# Shaping a minibinder against the bacterial protein CinA

The starting design is a minibinder of 71 residues, modelled with its first strand along the edge of a sheet in the target, the bacterial damage-inducible protein CinA. The target chain used here may represent just one domain of that protein. All structures and binding outcomes below come from computation, and none has been measured.

Target sequence: MKNLESLVKQLKGNNIKVAVAESCTGGLLAAELTSIPGSSEFFEIGLITYSNEAKINLLGVKNSTIQQYGAVSENTAKEMALRIRDIANAHIGIAITGIAGPGGGSKDKPVGLVYIGIAMENNILIYKHLFAGNRKNIRKQSVSSAIANSLLLLMEER

Starting design: MYLTIPRDDSFYEKVKAAAKKIGIKYKRYGLSEDGDDEGITIRVKDKNKEKRDAFDDAVQELYLEFVAEEQ

Co-folded model of the target and the binder:
């Protein structure tokens, strides 16, 4: 059974609503989640906050967070996940921010660095990923990881 | 702290060595340890922030070496 199908079964079965905030994945997470028929039962909204200004002005990520830690950071991913959940009045907020490349990396924040934040109930968990591969690989791995981590977290709530 | 790294045995051995040198404990985490296409995820529960930061830095340096070798 695929992680996507298992996640969707859990979401529908428990009447759980999901909202997503994406950056480097460009909407691929929302597209994957909505590829399953009946996705309107659990999927609320997806925002593609590709720029720092969009993160600040649309999601409400603090300007100070981006100035101090950068857009690709544990702190920004945390705020993105919490904010998208609140905006959507959803049960789960999933955030992805990272560097898909081929450019934009540095020694401190290399290409392949991706933070995934998941806000669920009283938990906010941030997953740091160092993905190998090209831009396409990094984006796809980010989506797969967001789905797998969400499924795992739901299963562990028991 | 949750950290996902490329699935590569040689790389993972270096990560384990870094953890031992720093004196930090971790365990593998995820739905499948050997079938996870997203790489190896590890969970670090050590409360010592300086050790966690040092480990994070060490793993990232190892990652930079890893991707350089793959070019």
């Amino acid at each position: 059974m695929k992680n996507l199908e298992s996640l969707v079964k859990q979401l529908k079965g428990n009447n759980i609503k999901v909202a997503v905030a994406e950056s480097c994945t460009g909407g691929l997470l929302a597209a994957e989640l909505t590829s399953i028929p009946g996705s309107s039962e659990f999927f609320e909204i997806g925002l593609i906050t590709y720029s720092n200004e969009a993160k600040i002005n649309l999601l409400g990520v603090k300007n100070s967070t981006i100035q101090q830690y950068g857009a690709v950071s544990e702190n920004t991913a945390k705020e993105m996940a919490l904010r998208i959940r609140d905006i959507a009045n959803a049960h789960i907020g999933i955030a992805i921010t990272g560097i898909a490349g081929p450019g934009g990396g540095s020694k401190d924040k290399p290409v392949g660095l991706v933070y995934i934040g998941i806000a669920m109930e009283n938990n906010i968990l941030i997953y740091k990923h160092l993905f190998a591969g090209n831009r396409k690989n990094i984006r796809k791995q980010s989506v797969s990881s967001a789905i797998a981590n969400s499924l795992l977290l739901l299963m562990e709530e028991r | 702290m949750y950290l996902t790294i490329p699935r590569d045995d040689s790389f993972y051995e270096k990560v384990k060595a870094a953890a031992k040198k720093i004196g930090i404990k971790y365990k593998r985490y995820g739905l499948s340890e050997d079938g996870d296409d997203e790489g190896i995820t590890i969970r670090v529960k050590d409360k010592n922030k300086e050790k966690r930061d040092a480990f994070d830095d060490a793993v990232q340096e190892l990652y930079l070496e890893f991707v350089a070798e793959e070019q």

Residues numbered above 71 belong to the target, and lower numbers belong to the binder unless stated otherwise. In the binder's first strand, Y2 and T4 form backbone hydrogen bonds with K128 and L130. The side chain of Y2 lies against L125 and Y127, that of T4 against H129, and P6 meets A132.

On one side of this strand, the binder's helix 2 presents D56, Q60, Y63 and L64 to K128, L130, F131 and the target loop around P110. On the other, the loop residues Y29, L31 and E38 reach a helical stretch of the target that includes L152 and E156.

At each step, a script makes one or two mutations in the working design, meaning the best design so far, and the variant is compared with it.

## Helix 2 and the first strand

Step 1 makes the mutation L64I in helix 2, where the leucine rests against P110. With L64I, the predicted hold of the binder on the target is essentially unchanged. The isoleucine keeps the P110 contact and also reaches K107. The two side chains are hydrophobic isomers, and either seems able to cover the proline ring. The working design keeps L64.

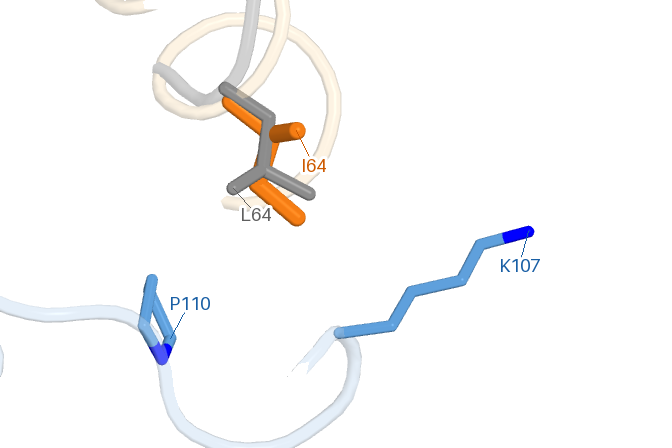
L64I beside K107 and P110, with the old side chain in gray, the new one in orange and the target's residues in blue. Each close-up shows one of several predicted models, with close polar atoms joined by dashes; only those that persist from model to model count as bonds in the text.

Step 2 is K51R, at a helix 2 lysine that has no lasting contact with the target. The change is predicted to be neutral for binding. The arginine does not engage the target either, so one positive charge replaces another away from the interface. It is not adopted.

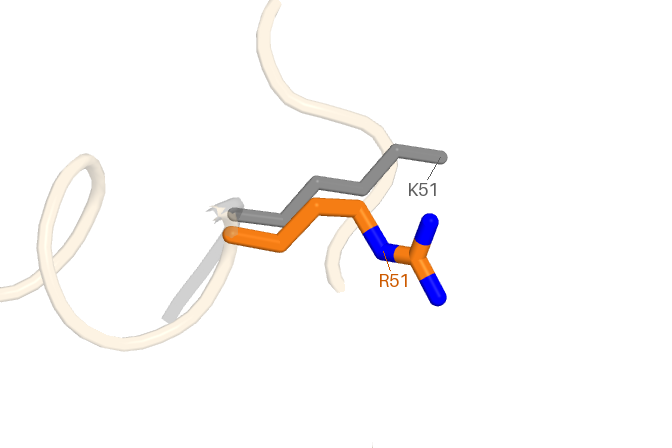
K51R, with no target residue near enough to be drawn.

Step 3 combines Y2F and L3I in the first strand. Y2 lies against L125 and Y127 and shares backbone hydrogen bonding with K128, while L3 leans on K128. Our calculations indicate that the pair favors complex formation with the target. F2 preserves the tyrosine's contacts, and I3 only grazes K128 and L130, so the contacts do not explain the gain. Isoleucine branches at its β carbon and generally suits strands, which may help, but neither mutation can be credited separately. Both enter the working design.

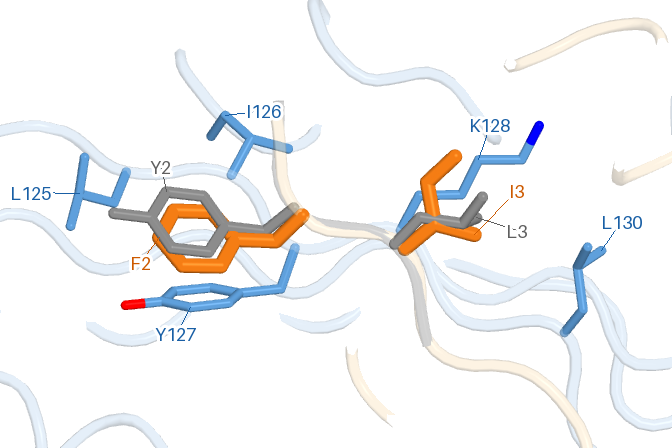
Y2F and L3I beside the target strand residues L125, I126, Y127, K128 and L130.

Step 4 pairs I5L with Y63F. I5, in the first strand, just brushes L130. Y63, in helix 2, sits against P110, L130 and F131 and hydrogen bonds to the backbone of V111 and F131. The predicted outcome is a loss of binding to the target.

L5 still brushes L130, and F63 keeps the ring contacts without the hydrogen bonds. Elsewhere, L31 parts from A148, and Q60 loses both its contact with P110 and its bond to the K107 backbone. These scattered losses suggest a shift in how the binder sits, though this step alone cannot say which mutation is responsible. The pair is discarded.

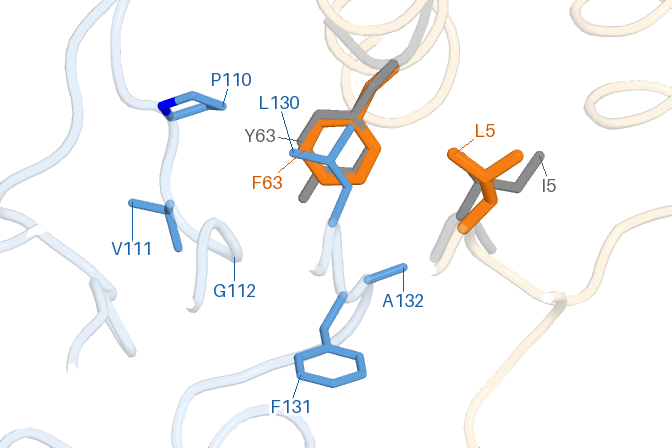
Y63F and I5L, shown with P110, V111, G112, L130, F131 and A132.

## The loop near L152 and the face of helix 2

Step 5 is G30M, at a loop glycine that lies between Y29 and L31 and lightly touches L152. The computed binding outlook is likely negative. The methionine finds no stable partner on the target, Y29 loses its contact and hydrogen bond with E156, and F2 comes away from L125. Glycine permits backbone shapes that other residues adopt poorly, so it may be what lets this loop present Y29 to the target. G30 stays.

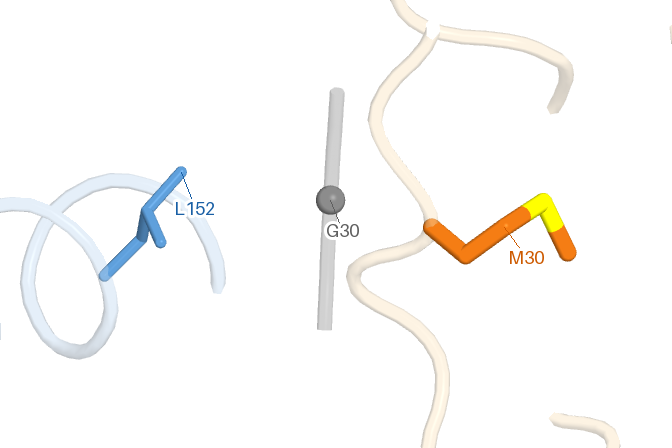
G30M near the target's L152.

Step 6 introduces L31K and Y63L. L31 lies among A148, L151 and L152, while Y63 has its ring against P110, L130 and F131 and its two hydrogen bonds to the target backbone. Introduce both and what you get is a steep decline in predicted binding. The variant cannot be placed reliably on the target, so there are no new contacts to read. Putting a charge on a hydrophobic patch and replacing a broad ring with a smaller side chain could each be costly, and their effects cannot be separated here. Neither is kept.

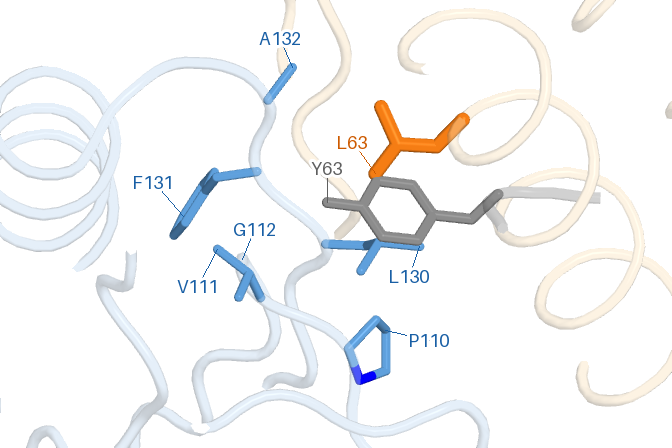
Y63L, shown with P110, V111, G112, L130, F131 and A132.

Step 7 is D56F, at the helix 2 aspartate that lies against K128 and forms a salt bridge with it. With D56F, the modelled hold of the binder on the target loosens. The phenylalanine still touches K128 but has no negative charge to pair with it. The hydrogen bond from Q60 to K128 also disappears, as does the contact of L31 with A148. The likely lesson is that this lysine is better served by polar partners than by extra hydrophobic surface. D56 remains.

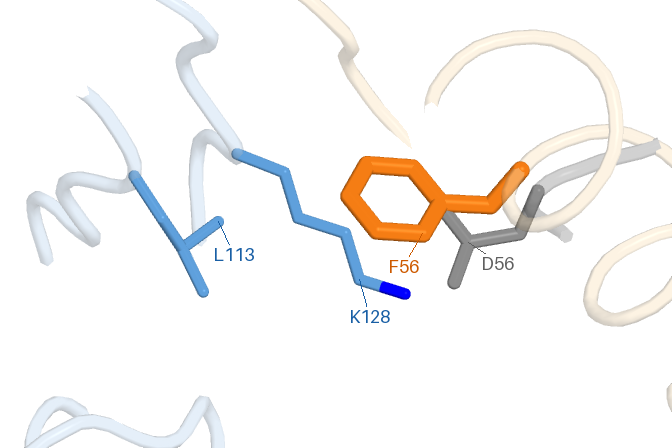
D56F beside L113 and K128.

## The strand pairing and the patch around P110

Step 8 changes both ends of the first strand, with F2V and P6W. F2 covers L125 and Y127 and bonds through its backbone to K128, and P6 rests on A132. The double change is predicted to hurt binding severely. No dependable bound arrangement emerges. Valine may be too short to cover the same surface, or tryptophan too bulky for the proline's place, but the pair does not tell us which. The working design retains F2 and P6.

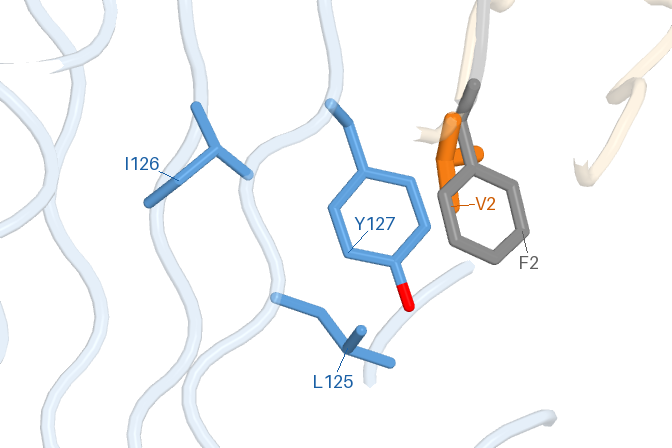
F2V beside L125, I126 and Y127.

Step 9 makes Y63R alone, replacing the tyrosine that sits against P110, L130 and F131 and bonds to the backbone of V111 and F131. Our calculations indicate that Y63R strongly disfavors complex formation. The model no longer settles on a trustworthy position for the binder. Arginine is long and can donate hydrogen bonds, but its charge is probably a poor match for a patch lined by proline, leucine and phenylalanine. It is rejected.

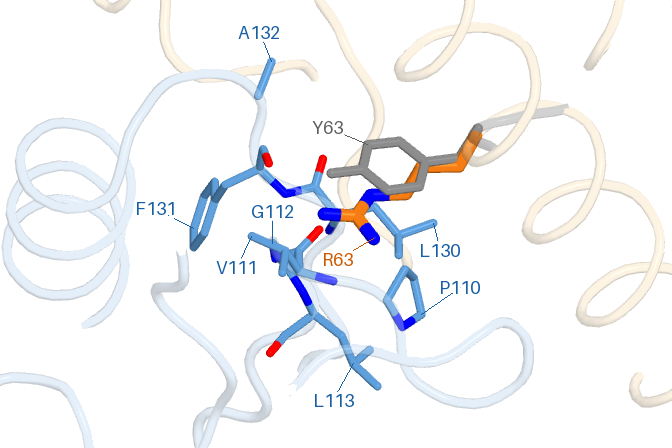
Y63R laid onto the earlier design's pose, with P110, V111, G112, L113, L130, F131 and A132.

Step 10 makes Y63F alone, starting from the same tyrosine with its ring contacts and backbone hydrogen bonds. The predicted outcome is a gain in binding to the target. F63 still lies against P110, L130 and F131, although the hydrogen bonds are gone. The ring thus appears to be the useful part. A partly buried hydroxyl must give up its bonds to water, and those it makes to the target may not repay that cost.

This result also clarifies step 4, which started from the same working design. The predicted loss there points to I5L, alone or in combination with F63. Y63F joins the working design.

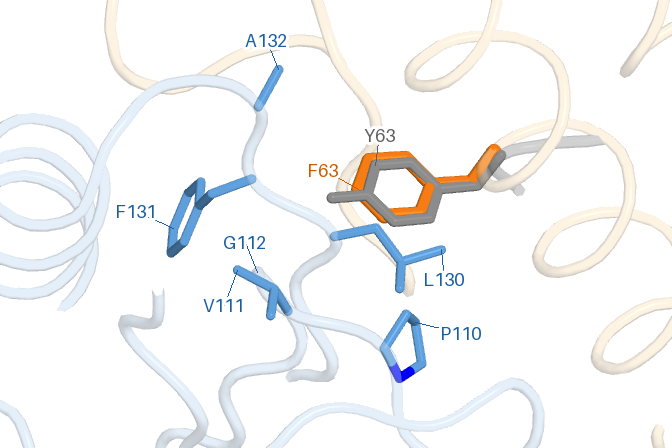
Y63F, shown with P110, V111, G112, L130, F131 and A132.

Step 11 combines T4E and F66I. T4 is central to the strand pairing, with backbone hydrogen bonds to K128 and L130 and its side chain against H129. F66, in helix 2, makes only glancing contact with A132. The computed binding outlook is likely negative, by a wide margin. The calculation yields no reliable complex. Glutamate favors strands less than threonine does and would bring a charge into the pairing, while losing the F66 ring might disturb the binder's own packing. Either could contribute, and both mutations are dropped.

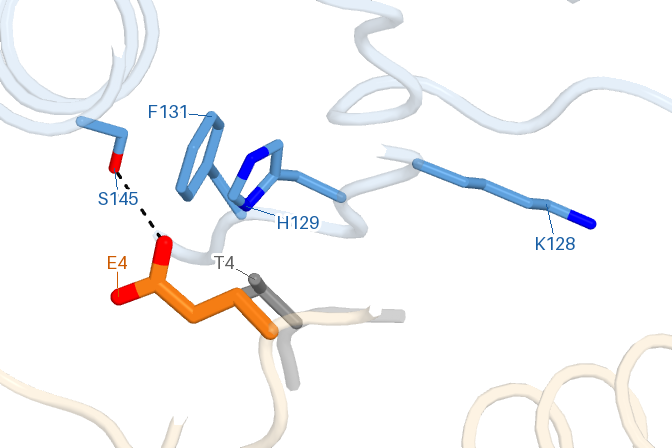
T4E, shown with K128, H129, F131 and S145.

Step 12 is F2L, at the phenylalanine that lies over L125 and Y127 and bonds through its backbone to K128. Introduce F2L and what you get is no real shift in predicted binding. The leucine preserves all of these interactions. Elsewhere, I3 gains contact with K128, Y29 with Y127 and E38 with Q141, while P6 leaves A132, L31 leaves M155 and D37 leaves Q141. Position 2 apparently accepts a sizeable hydrophobic side chain even without a ring. The working design keeps F2.

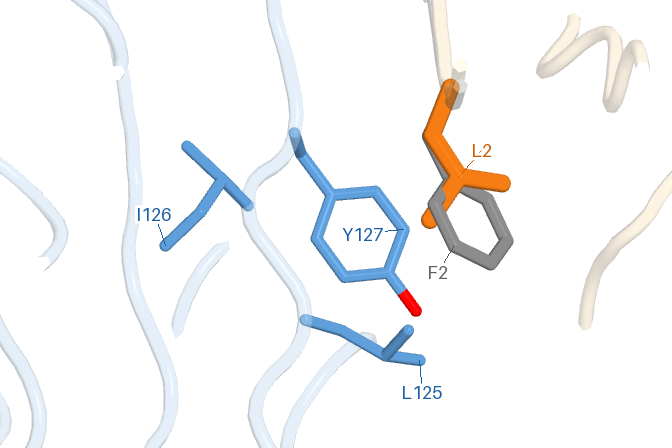
F2L beside L125, I126 and Y127.

## The second strand and the margins of the interface

Step 13 is G39N, at a glycine in the binder's second strand that makes no persistent contact with the target. With G39N, the predicted hold of the binder on the target tightens. The asparagine lies against F131 and hydrogen bonds to Q141. Q60 also gains contact with L130, while D37 loses its contact with Q141 and E38 its hydrogen bond to the target's N3.

The new side chain probably fills space that glycine leaves empty, and its amide can both donate and accept hydrogen bonds, making it a natural partner for glutamine. G39N is carried forward.

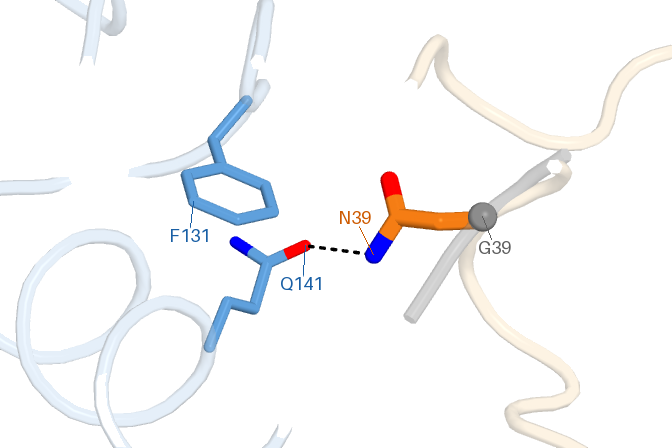
G39N beside F131 and Q141.

Step 14 is D37L, at a loop aspartate that now has no regular partner on the target. The change is computed to be neutral for binding. The leucine finds no partner either, and a hydrophobic side chain presumably adds little without a surface to bury against. D37 is retained.

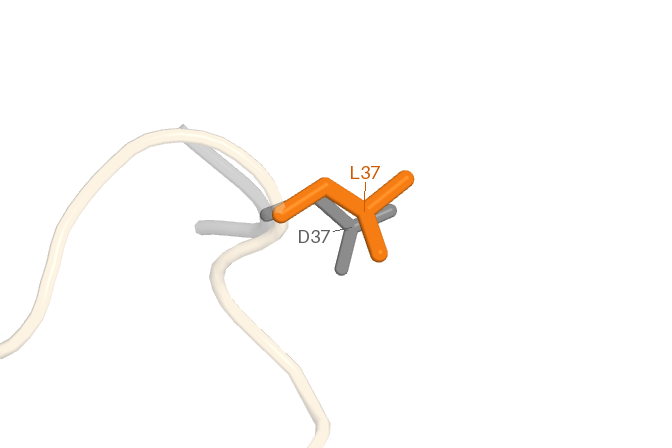
D37L, with no target residue close enough to appear.

Step 15 is K27T, at a loop lysine that stays clear of the target. Our calculations indicate that K27T is neutral toward complex formation. The threonine also remains out of contact, which suggests that neither the length nor the charge of the lysine matters much to this interface. The mutation is not taken up.

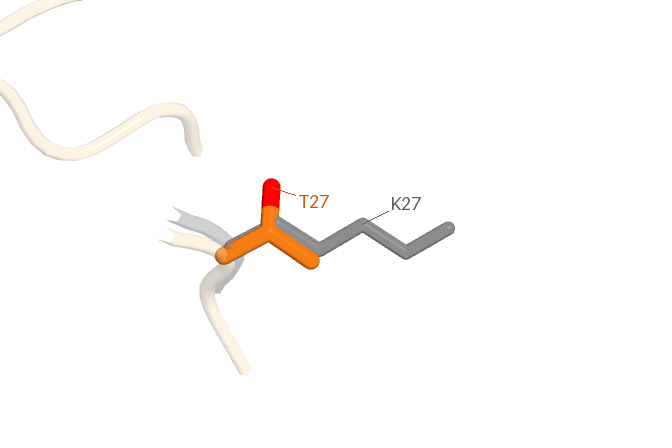
K27T, with no target residue within drawing range.

Step 16 is L31I, at the loop leucine that rests against L152 in the working design. The predicted outcome is no real change in binding to the target. The isoleucine touches L151 as well as L152. As at position 64, the two isomers seem to serve a hydrophobic surface about equally, and an added contact need not bring an advantage. L31 stays.

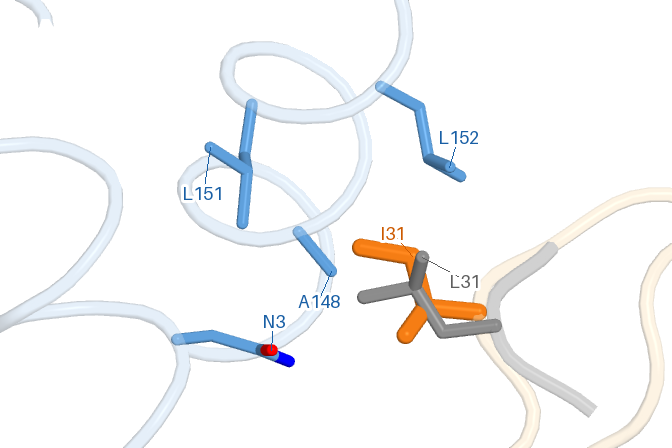
L31I, shown with the target's N3, A148, L151 and L152.

Step 17 is F2Y, which restores the starting residue. F2 currently lies against Y127 and keeps its backbone bonding to K128. The computed binding outlook is likely neutral. The tyrosine maintains both interactions and also touches L125, so the hydroxyl appears to matter little here. This hints that L3I contributes to the predicted gain in step 3, although the design has changed since then and L3I is never tested alone. F2 is kept.

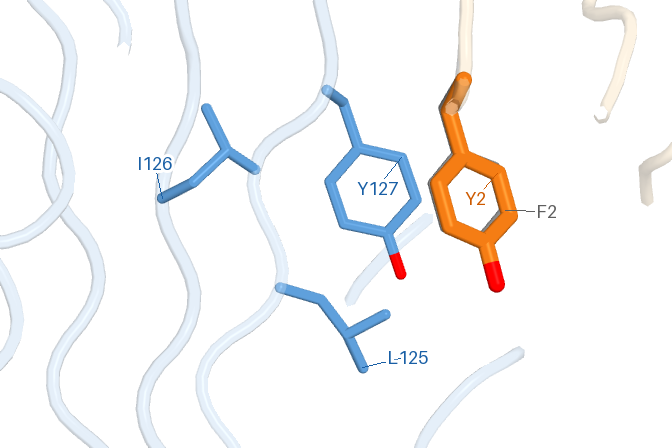
F2Y beside L125, I126 and Y127.

Step 18 pairs K21A in helix 1 with R52V in helix 2, two positions without sustained target contact. Introduce both and what you get is no appreciable shift in predicted binding. Neither new side chain engages the target, which probably explains why removing two positive charges has so little effect. The working design is unchanged.

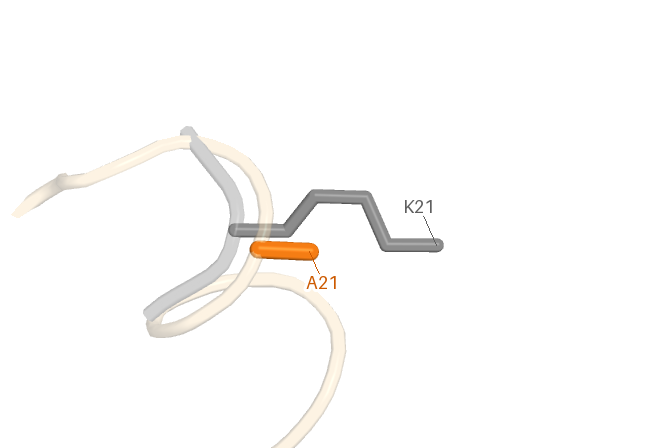
K21A, with no target residue nearby to draw.

## The whole interface

The best design overall is the one reached in step 13, carrying Y2F, L3I, G39N and Y63F. It is predicted to bind far better than the starting design, and its interface is modelled with confidence.

Final design: MFITIPRDDSFYEKVKAAAKKIGIKYKRYGLSEDGDDENITIRVKDKNKEKRDAFDDAVQELFLEFVAEEQ

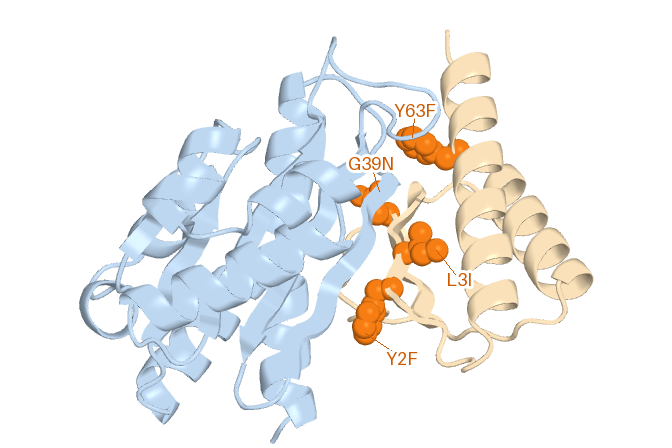
The final complex, with the target in pale blue, the binder in pale orange and the side chains that differ from the start as orange spheres.

The predictions favor a binder that pairs its first strand with K128 and L130 through the backbone at positions 2 and 4. Position 2 accepts phenylalanine, tyrosine or leucine against Y127. Isoleucine at 3 accompanies a predicted gain, and T4, I5 and P6 are best retained, although the evidence for each comes from paired mutations.

In helix 2, the predictions favor phenylalanine at 63 against P110, L130 and F131, with tyrosine second and arginine far behind. K128 is best met by the negative charge of D56 and the amide of Q60, which also bonds to the backbone of K107 and D108. Asparagine at 39 adds a short polar side chain between F131 and Q141. Leucine and isoleucine serve equally at 64 against P110 and at 31 against L152, while Y29 reaches E156 with glycine beside it at 30.

The changes to avoid, on these predictions, are a positive charge at 63, a hydrophobic ring in place of D56 and a long side chain in place of G30. The pairs L31K with Y63L, F2V with P6W, and T4E with F66I all bring large predicted losses. The substitutions tried away from the target, at 21, 27, 37, 51 and 52, leave predicted binding about where it is.